# Minibinder variants against the arsenical resistance operon repressor

The target is the arsenical resistance operon repressor.

Target sequence: MLKPVQLFKILSDETRLAIIMLLRESGELCVCDICATTSESQPKISRHMAILRGAELVLDRREGKWVYYSLSPHMPAWAAETITTSWQCLREDVRKWLEKSACSSC

Starting binder sequence: QVTVRSSNLILELIFNRRRRLFWITAYQGDGKPLSYRYPHRLSPSERDLEAVLRRLLAKVREELAAELGGSISREELERFLEEIAERFVAEQ

The predicted pose of the binder on its target:
């Protein structure tokens, strides 16, 4: 079971926090959108996604050649609430991040 | 966006304006996982977002009632789903 210290340790990284906020705002994003919005390379995003997936915070699905990520519905309710509260605090910034993204493949 | 809180449950609504997509997700508090997510992509003819959302919430109500059994009363679930719709309308 995910414990609070584990969640906060995972989210203390700026890139992983941004990824979680983007997924909370959008519901689902492809890896291309995540890379474009965070301005990070795909290998670096893959490593972050592996950490998030290992903690059961995200799920992936494949559609053709594309991988899509979303927040896991299996996370505990307190973790989902924590993420939502953080997203409410950051929502204006998250919207601006998404407006600057150039990837439209999805 | 509305949090429905009983001892074990949070419901979240996400509307992705660019993709014209509603996502409704249920998260389990304690105990066994509740793996429920209901995506709906709006057709071009679906212009009344509140009406569409209320139809989706009616489907979600039936599925959650089956999954939750007696963990939440039908009246309590109805109130929580109505709150989600009201908050969505207020945010438009």
């Amino acid at each position: 079971m995910l414990k609070p210290v584990q969640l906060f340790k995972i989210l203390s990284d700026e890139t992983r926090l941004a990824i979680i906020m983007l997924l909370r705002e959008s519901g689902e994003l492809c890896v291309c959108d995540i890379c474009a919005t965070t301005s990070e390379s795909q290998p670096k995003i893959s490593r972050h996604m592996a950490i998030l997936r290992g903690a059961e915070l995200v799920l992936d699905r494949r559609e053709g050649k594309w991988v899509y990520y979303s927040l896991s519905p299996h996370m505990p309710a307190w973790a989902a609430e924590t993420i939502t509260t953080s997203w409410q605090c950051l929502r204006e910034d998250v919207r601006k991040w998404l407006e600057k993204s150039a990837c439209s493949s999805c | 966006q509305v949090t429905v809180r009983s001892s074990n449950l949070i419901l979240e609504l996400i509307f992705n304006r660019r993709r014209r997509l509603f996502w409704i997700t249920a998260y389990q508090g304690d105990g066994k996982p509740l793996s429920y997510r209901y995506p709906h992509r709006l057709s071009p003819s679906e212009r009344d977002l509140e009406a569409v959302l209320r139809r989706l919430l009616a489907k979600v109500r039936e599925e959650l009632a089956a999954e939750l059994g007696g963990s939440i009363s039908r009246e309590e679930l109805e109130r929580f789903l109505e709150e989600i719709a009201e908050r969505f309308v207020a945010e438009q």

All structures and binding changes described here are computed predictions, not experimental observations.

## 1. Asparagine 16 to serine

Set against the starting design, which is the first incumbent, this mutant is predicted to bind about equally well. Binder Asn16, on the second strand, rests against target Ser26 and hydrogen-bonds to its backbone, whereas the shorter serine hardly reaches it. Elsewhere, binder Glu12 gains contact with target Arg24, and binder Arg18 forms a salt bridge with target Asp33, which may offset the loss. Asn16 stays.

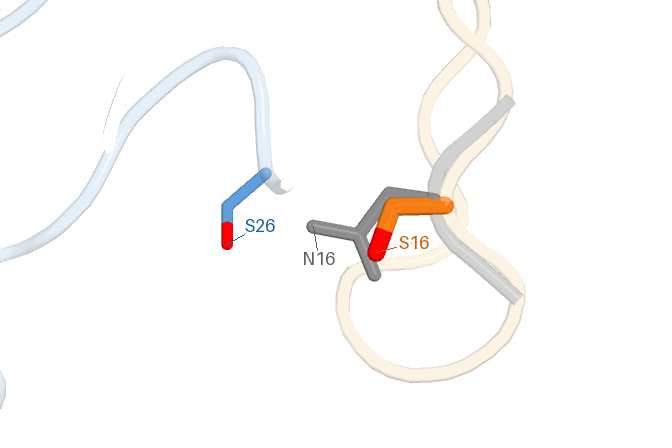
Asparagine 16 to serine beside target Ser26, with the old side chain in gray, the new one in orange and the target in blue. These views use one predicted model apiece and draw its polar contacts as dashes; the discussion ignores those that don't recur across predictions.

## 2. Tyrosine 27 to valine

This replacement is annotated as a much worse binder in the prediction. Binder Tyr27, on the third strand, lies against target Pro73, Met75, Ala77 and Ala80. With valine, the binder cannot be placed reliably on the target. A short, branched side chain probably cannot cover this nonpolar patch as the ring does.

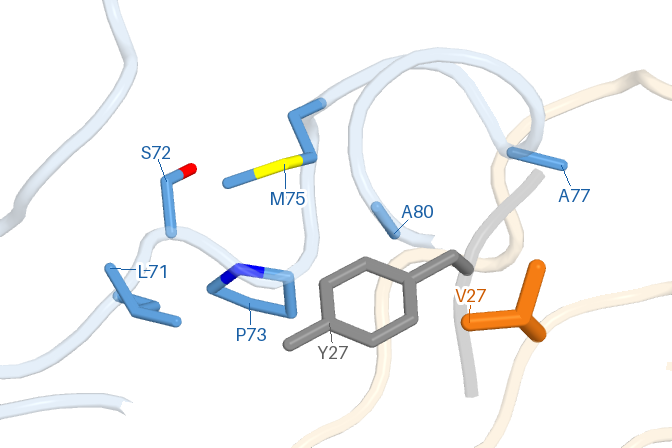
Tyrosine 27 to valine, with target Pro73, Met75, Ala77 and Ala80.

## 3. Glutamine 1 to isoleucine and serine 35 to glutamine

The computed affinity of this double mutant comes out behind the incumbent's. Both positions are in binder loops, where Gln1 contacts target Trp87 and Ser35 hydrogen-bonds to target His74. The mutant has no dependable binding geometry from which to read new contacts, and the loss cannot be assigned to either replacement alone.

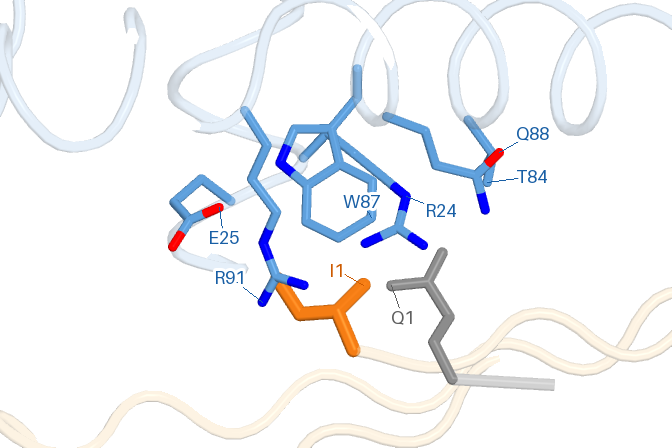
Glutamine 1 to isoleucine, laid onto the earlier design's pose, near target Arg24, Glu25, Trp87 and Arg91.

## 4. Isoleucine 10 to tyrosine and tryptophan 23 to phenylalanine

In a word, the prediction for this pair is better. Binder Ile10, on the second strand, touches target Ala77 and Glu81. Tyrosine lies against Ala80 and Glu81 of the same helix and adds a hydrogen bond to target Thr84. On the binder's third strand, Phe23 keeps the tryptophan's contacts with target Gly27 and Glu28 but gives up Ser70. Binder Glu12 also settles against target Arg24.

Tyrosine's reach and hydroxyl offer a plausible explanation, although neither replacement is tested alone. Both pass into the new incumbent.

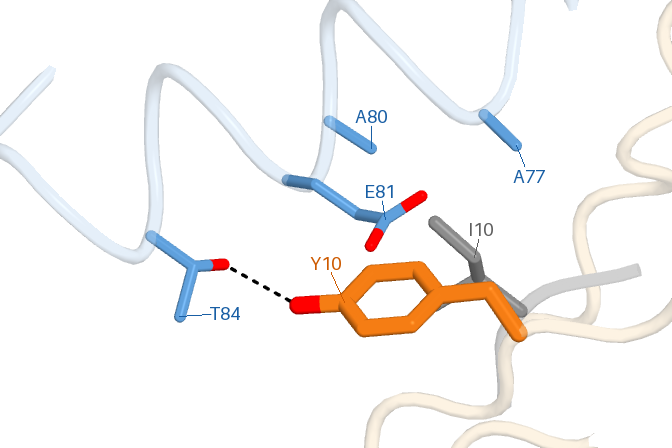
Isoleucine 10 to tyrosine, with target Ala77, Ala80, Glu81 and Thr84.

## 5. Tyrosine 27 to serine

Compared with the incumbent, this replacement produces far looser predicted binding. The binder's tyrosine spans target Pro73, Met75, Ala77 and Ala80, and with serine no convincing complex forms. Small and polar, serine presumably offers too little surface to this hydrophobic patch. Tyr27 stays.

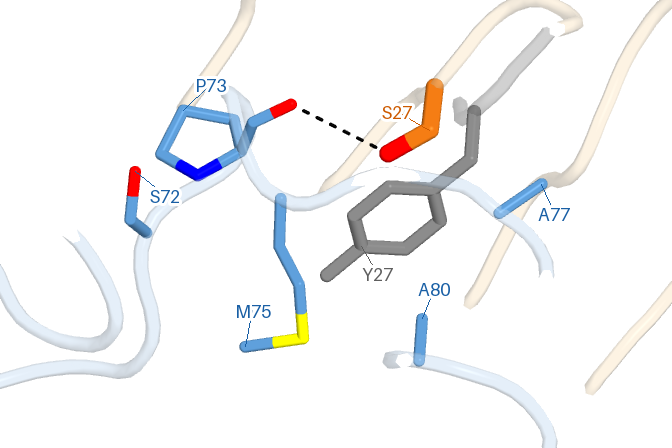
Tyrosine 27 to serine, with target Ser72, Pro73, Met75, Ala77 and Ala80.

## 6. Tyrosine 10 to glutamate

For this mutant, modelled association is strongly disfavored relative to the incumbent. Binder Tyr10 contacts target Ala80 and Glu81 and hydrogen-bonds to Thr84, while the glutamate version has no trustworthy placement. Removing the ring and bringing a negative charge near target Glu81 could both contribute.

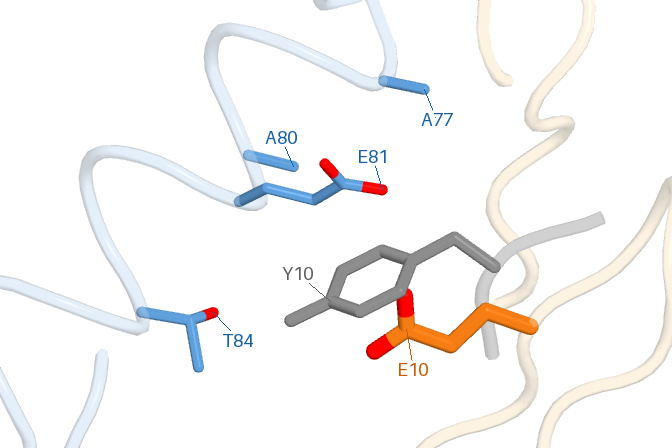
Tyrosine 10 to glutamate, with target Ala77, Ala80, Glu81 and Thr84.

## 7. Serine 35 to glycine

Set against the incumbent, this mutant shows superior predicted binding. In the incumbent, binder Ser35 only grazes target Pro73 and His74, and glycine does the same. The salt bridge from binder Arg19 to target Glu28 disappears, so the contacts do not explain the gain. Glycine may let the loop adopt a more comfortable backbone conformation. Gly35 is carried forward.

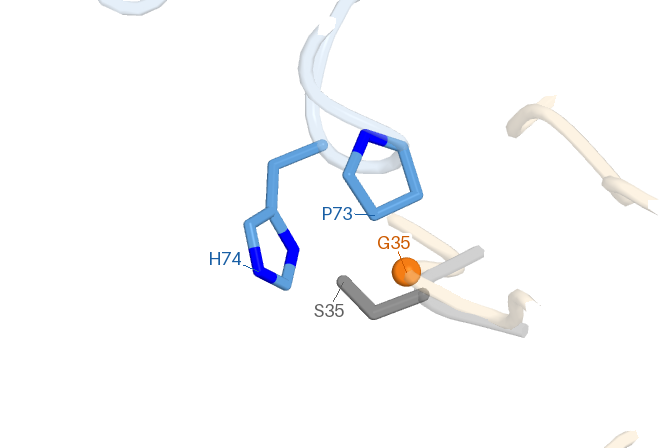
Serine 35 to glycine, beside target Pro73 and His74.

## 8. Glutamine 1 to arginine and arginine 18 to glutamate

The entry for this pair reads: expected to be a much worse binder. In the incumbent, Gln1 hydrogen-bonds to target Arg24 and the backbone of Glu25, and leans on target Trp87 and Arg91. Binder Arg18, in a loop, only brushes target Leu98 and Ala102.

The mutant finds no reliable position on the target. An arginine near target Arg24 and Arg91 might be repelled, but the charge reversal at binder position 18 could matter too. Neither is kept.

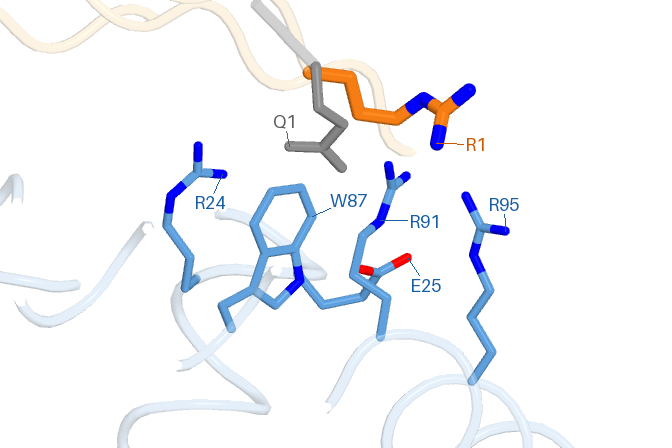
Glutamine 1 to arginine, with target Arg24, Glu25, Trp87, Arg91 and Arg95.

## 9. Leucine 21 to isoleucine

The predicted affinity of this mutant comes out ahead of the incumbent's. Binder Leu21, on the third strand, touches target Glu28, whereas isoleucine makes no lasting target contact. Binder Arg19 now lies against that glutamate and regains its salt bridge. Binder Arg37 trades hydrogen bonds with target Ser70 and the Leu71 backbone for bonding to the Gly27 backbone, and binder Asn16 loses its packing against target Ser26.

The benefit may be indirect: isoleucine's branching suits a strand, and its shape may leave room for Arg19. Ile21 joins the incumbent.

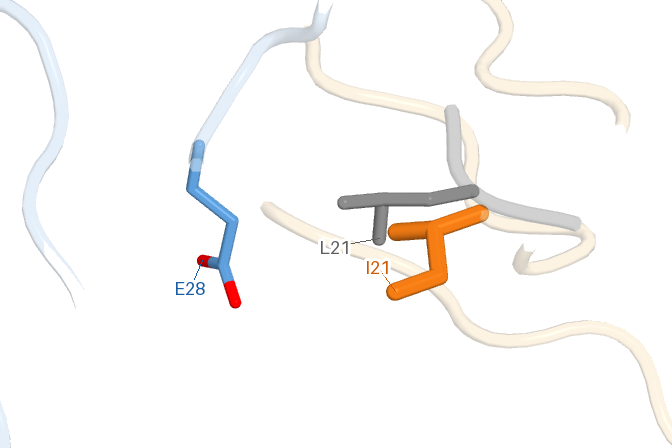
Leucine 21 to isoleucine, beside target Glu28.

## 10. Isoleucine 14 to glutamate and threonine 25 to tyrosine

Summed up briefly, the prediction for this pair is far worse. Binder Ile14 sits against target Gly27, and binder Thr25, on the next strand, against target Pro73. No well-defined complex emerges for the mutant. Both sites meet target loops, where burying a charge or fitting a bulky ring could be costly, but the two effects are not separated.

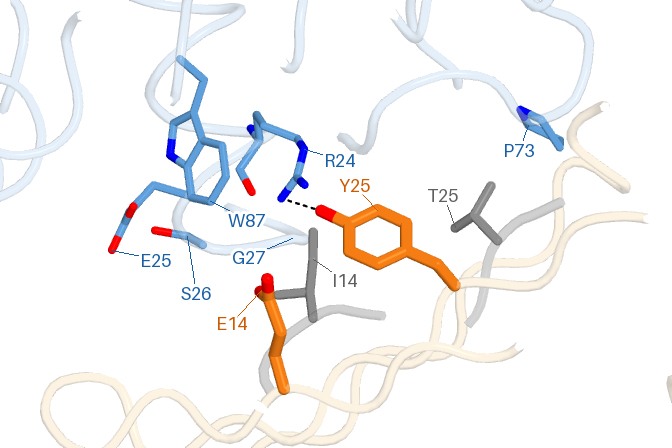
Isoleucine 14 to glutamate and threonine 25 to tyrosine, with target residues including Arg24, Gly27 and Pro73.

## 11. Isoleucine 14 to tyrosine

This replacement produces much looser modelled binding than the incumbent's. The side chain's contact shifts from target Gly27 to target Arg24, and binder Arg19 no longer rests against target Glu28. Glycine leaves the target's backbone exposed, and a compact hydrophobic residue probably fits there better than a long aromatic one. Ile14 stays.

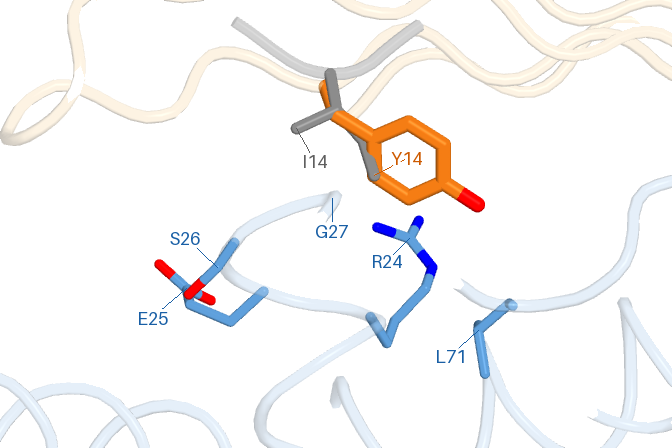
Isoleucine 14 to tyrosine, with target Arg24, Glu25, Ser26, Gly27 and Leu71.

## 12. Arginine 5 to valine

For this mutant, predicted association is on par with the incumbent. Binder Arg5, on the first strand, lies along target Glu81 and forms a salt bridge with it, while valine scarcely reaches it. Binder Arg19 gains a salt bridge with target Glu63. Either this compensates or the original bridge contributes little. Arg5 is retained.

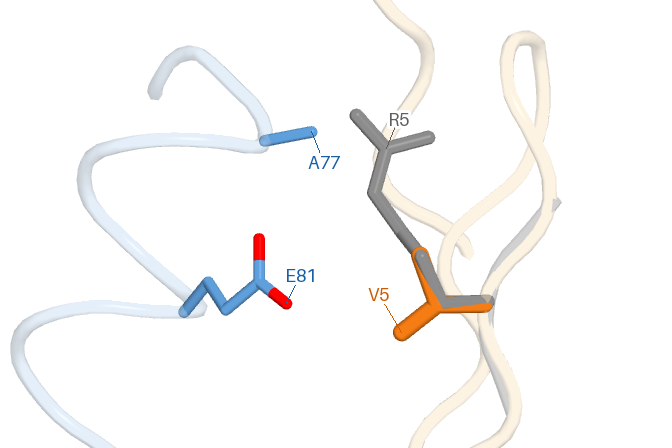
Arginine 5 to valine, with target Ala77 and Glu81.

## 13. Glutamine 1 to glycine and proline 39 to arginine

Set against the incumbent, this double mutant is computed to bind better. Binder Gln1 hydrogen-bonds to target Arg24 and the Glu25 backbone and contacts Trp87. Glycine has only glancing contact with target Arg24, Trp87 and Arg91. On the binder's fourth strand, Pro39 has no persistent partner, but arginine forms a salt bridge with target Glu28 and lies against target Arg61 despite their like charges.

The new bridge, or relief from having proline in a strand, may outweigh the lost hydrogen bonds, though neither replacement is isolated. Both are carried forward.

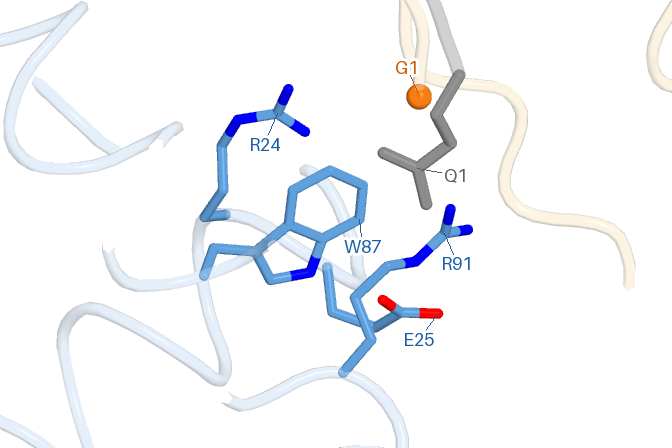
Glutamine 1 to glycine, with target Arg24, Glu25, Trp87 and Arg91.

## 14. Tyrosine 27 to threonine

This mutant is marked as a worse binder by prediction. Where the binder's tyrosine covers target Pro73, Met75, Ala77 and Ala80, threonine reaches only Pro76 and Ala77. The backbone hydrogen bond between binder Gln28 and target Ala77 is lost too. Binder Glu12 gains a hydrogen bond to target Thr84, apparently too little to make up for the missing ring.

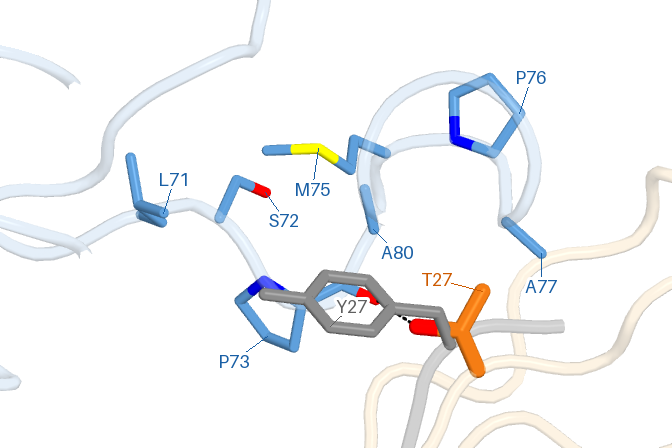
Tyrosine 27 to threonine, with target Pro73, Met75, Pro76, Ala77 and Ala80.

## 15. Tyrosine 27 to tryptophan

The modelled affinity of this mutant comes out about even with the incumbent's. Tryptophan preserves the contacts with target Pro73, Met75, Ala77 and Ala80 and adds a hydrogen bond to the target's Ser72 backbone. Meanwhile, binder Gln28 loses its backbone bond to target Ala77, and binder Arg39 its salt bridge to target Glu28. Either large aromatic seems able to cover the patch. Tyr27 stays.

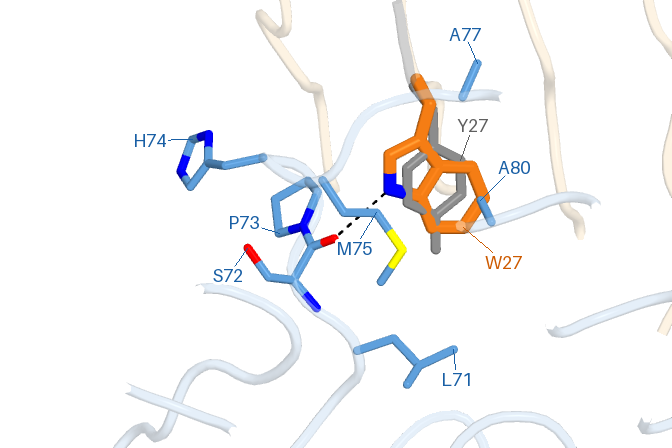
Tyrosine 27 to tryptophan, with target Ser72, Pro73, Met75, Ala77 and Ala80.

## 16. Phenylalanine 80 to leucine

The one-word summary of predicted binding is better. Binder position 80 is in the second helix, and neither side chain keeps contact with the target. Binder Arg37 leaves the target's Gly27 backbone and again hydrogen-bonds to Ser70 and the Leu71 backbone, while binder Gln28 loses its backbone bond to target Ala77.

These contacts do not settle the cause, since the opposite Arg37 switch accompanies a gain in mutant 9. A change in the binder's internal packing is one possibility. Leu80 enters the incumbent.

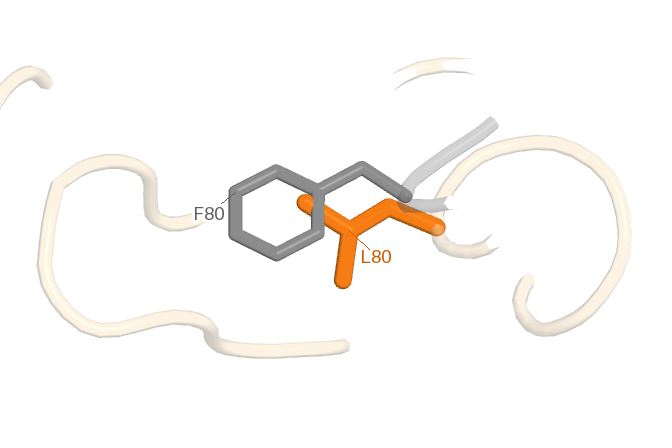
Phenylalanine 80 to leucine, with no target residue close enough to be drawn.

## 17. Glutamate 12 to arginine

Compared with the incumbent, this replacement is expected to produce far looser binding. Binder Glu12, on the second strand, lies against target Arg24 in a salt bridge. With arginine, the bound arrangement becomes uncertain. The likely reason is that an attractive pair turns into neighboring positive charges.

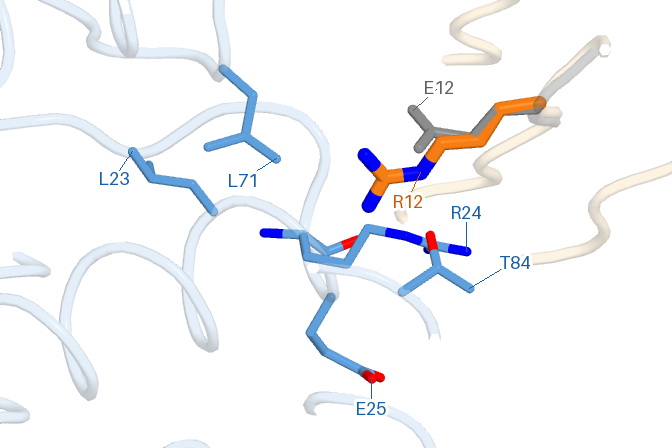
Glutamate 12 to arginine, laid onto the earlier design's pose, near target Arg24, Leu71 and Thr84.

## 18. Glycine 1 to asparagine and arginine 37 to valine

For this double mutant, computed association is disfavored relative to the incumbent. Binder Gly1 skims target Arg24, Trp87 and Arg91, and asparagine makes fuller contact with Trp87. On the binder's fourth strand, Val37 still touches target Pro73 but cannot supply arginine's hydrogen bonds to target Ser70 and the Leu71 backbone. That loss is a plausible cause, although the asparagine may share responsibility. Neither is kept.

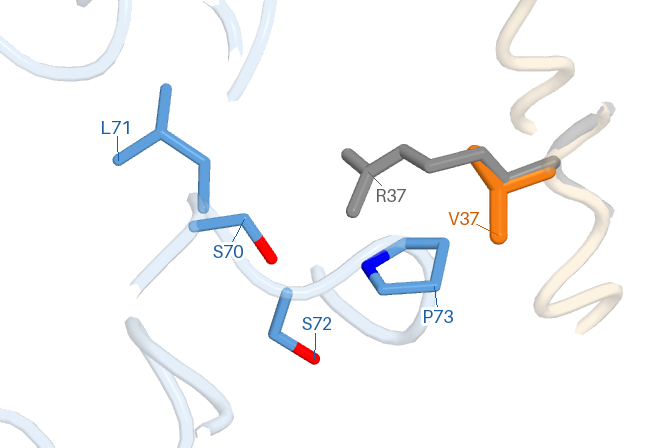
Arginine 37 to valine, with target Ser70, Leu71, Ser72 and Pro73.

## The final design

Mutant 16 ranks best overall and is predicted to bind far better than the start, with a confidently modelled interface. It carries glutamine 1 to glycine, isoleucine 10 to tyrosine, leucine 21 to isoleucine, tryptophan 23 to phenylalanine, serine 35 to glycine, proline 39 to arginine and phenylalanine 80 to leucine.

Final binder sequence: GVTVRSSNLYLELIFNRRRRIFFITAYQGDGKPLGYRYRHRLSPSERDLEAVLRRLLAKVREELAAELGGSISREELERLLEEIAERFVAEQ

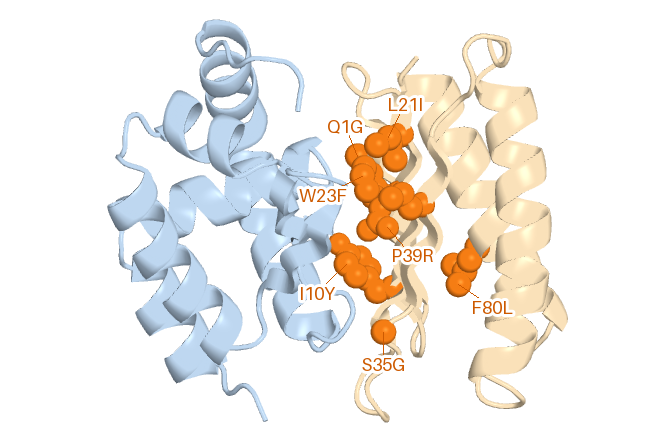
The whole final complex, with the target in pale blue, the binder in pale orange and side chains that differ from the start as orange spheres.

## What this target wants from a binder

The predictions favor a binder whose strands present a large aromatic at position 27, tyrosine or tryptophan, to target Pro73, Met75, Ala77 and Ala80. They also favor tyrosine at binder position 10 against target Ala80, Glu81 and Thr84, glutamate at 12 opposite target Arg24, and a compact hydrophobic residue such as isoleucine at 14 over target Gly27.

Other contacts are less directly tested. Binder Phe23 covers target Gly27 and Glu28, binder Thr25 meets target Pro73, and binder Arg37 hydrogen-bonds to target Ser70 and the Leu71 backbone. Binder Arg19 and Arg39 pair with target Glu28. The predictions also prefer Gly35, Ile21 and Leu80 in the binder, possibly through effects on its own shape, while the replacements tried at positions 5 and 16 make little difference.

They argue against small side chains at binder position 27, glutamate at 10, arginine at 12 and a bulky ring at 14. Tyrosine at 25 and valine at 37 also deserve caution, though each is tested only alongside another replacement.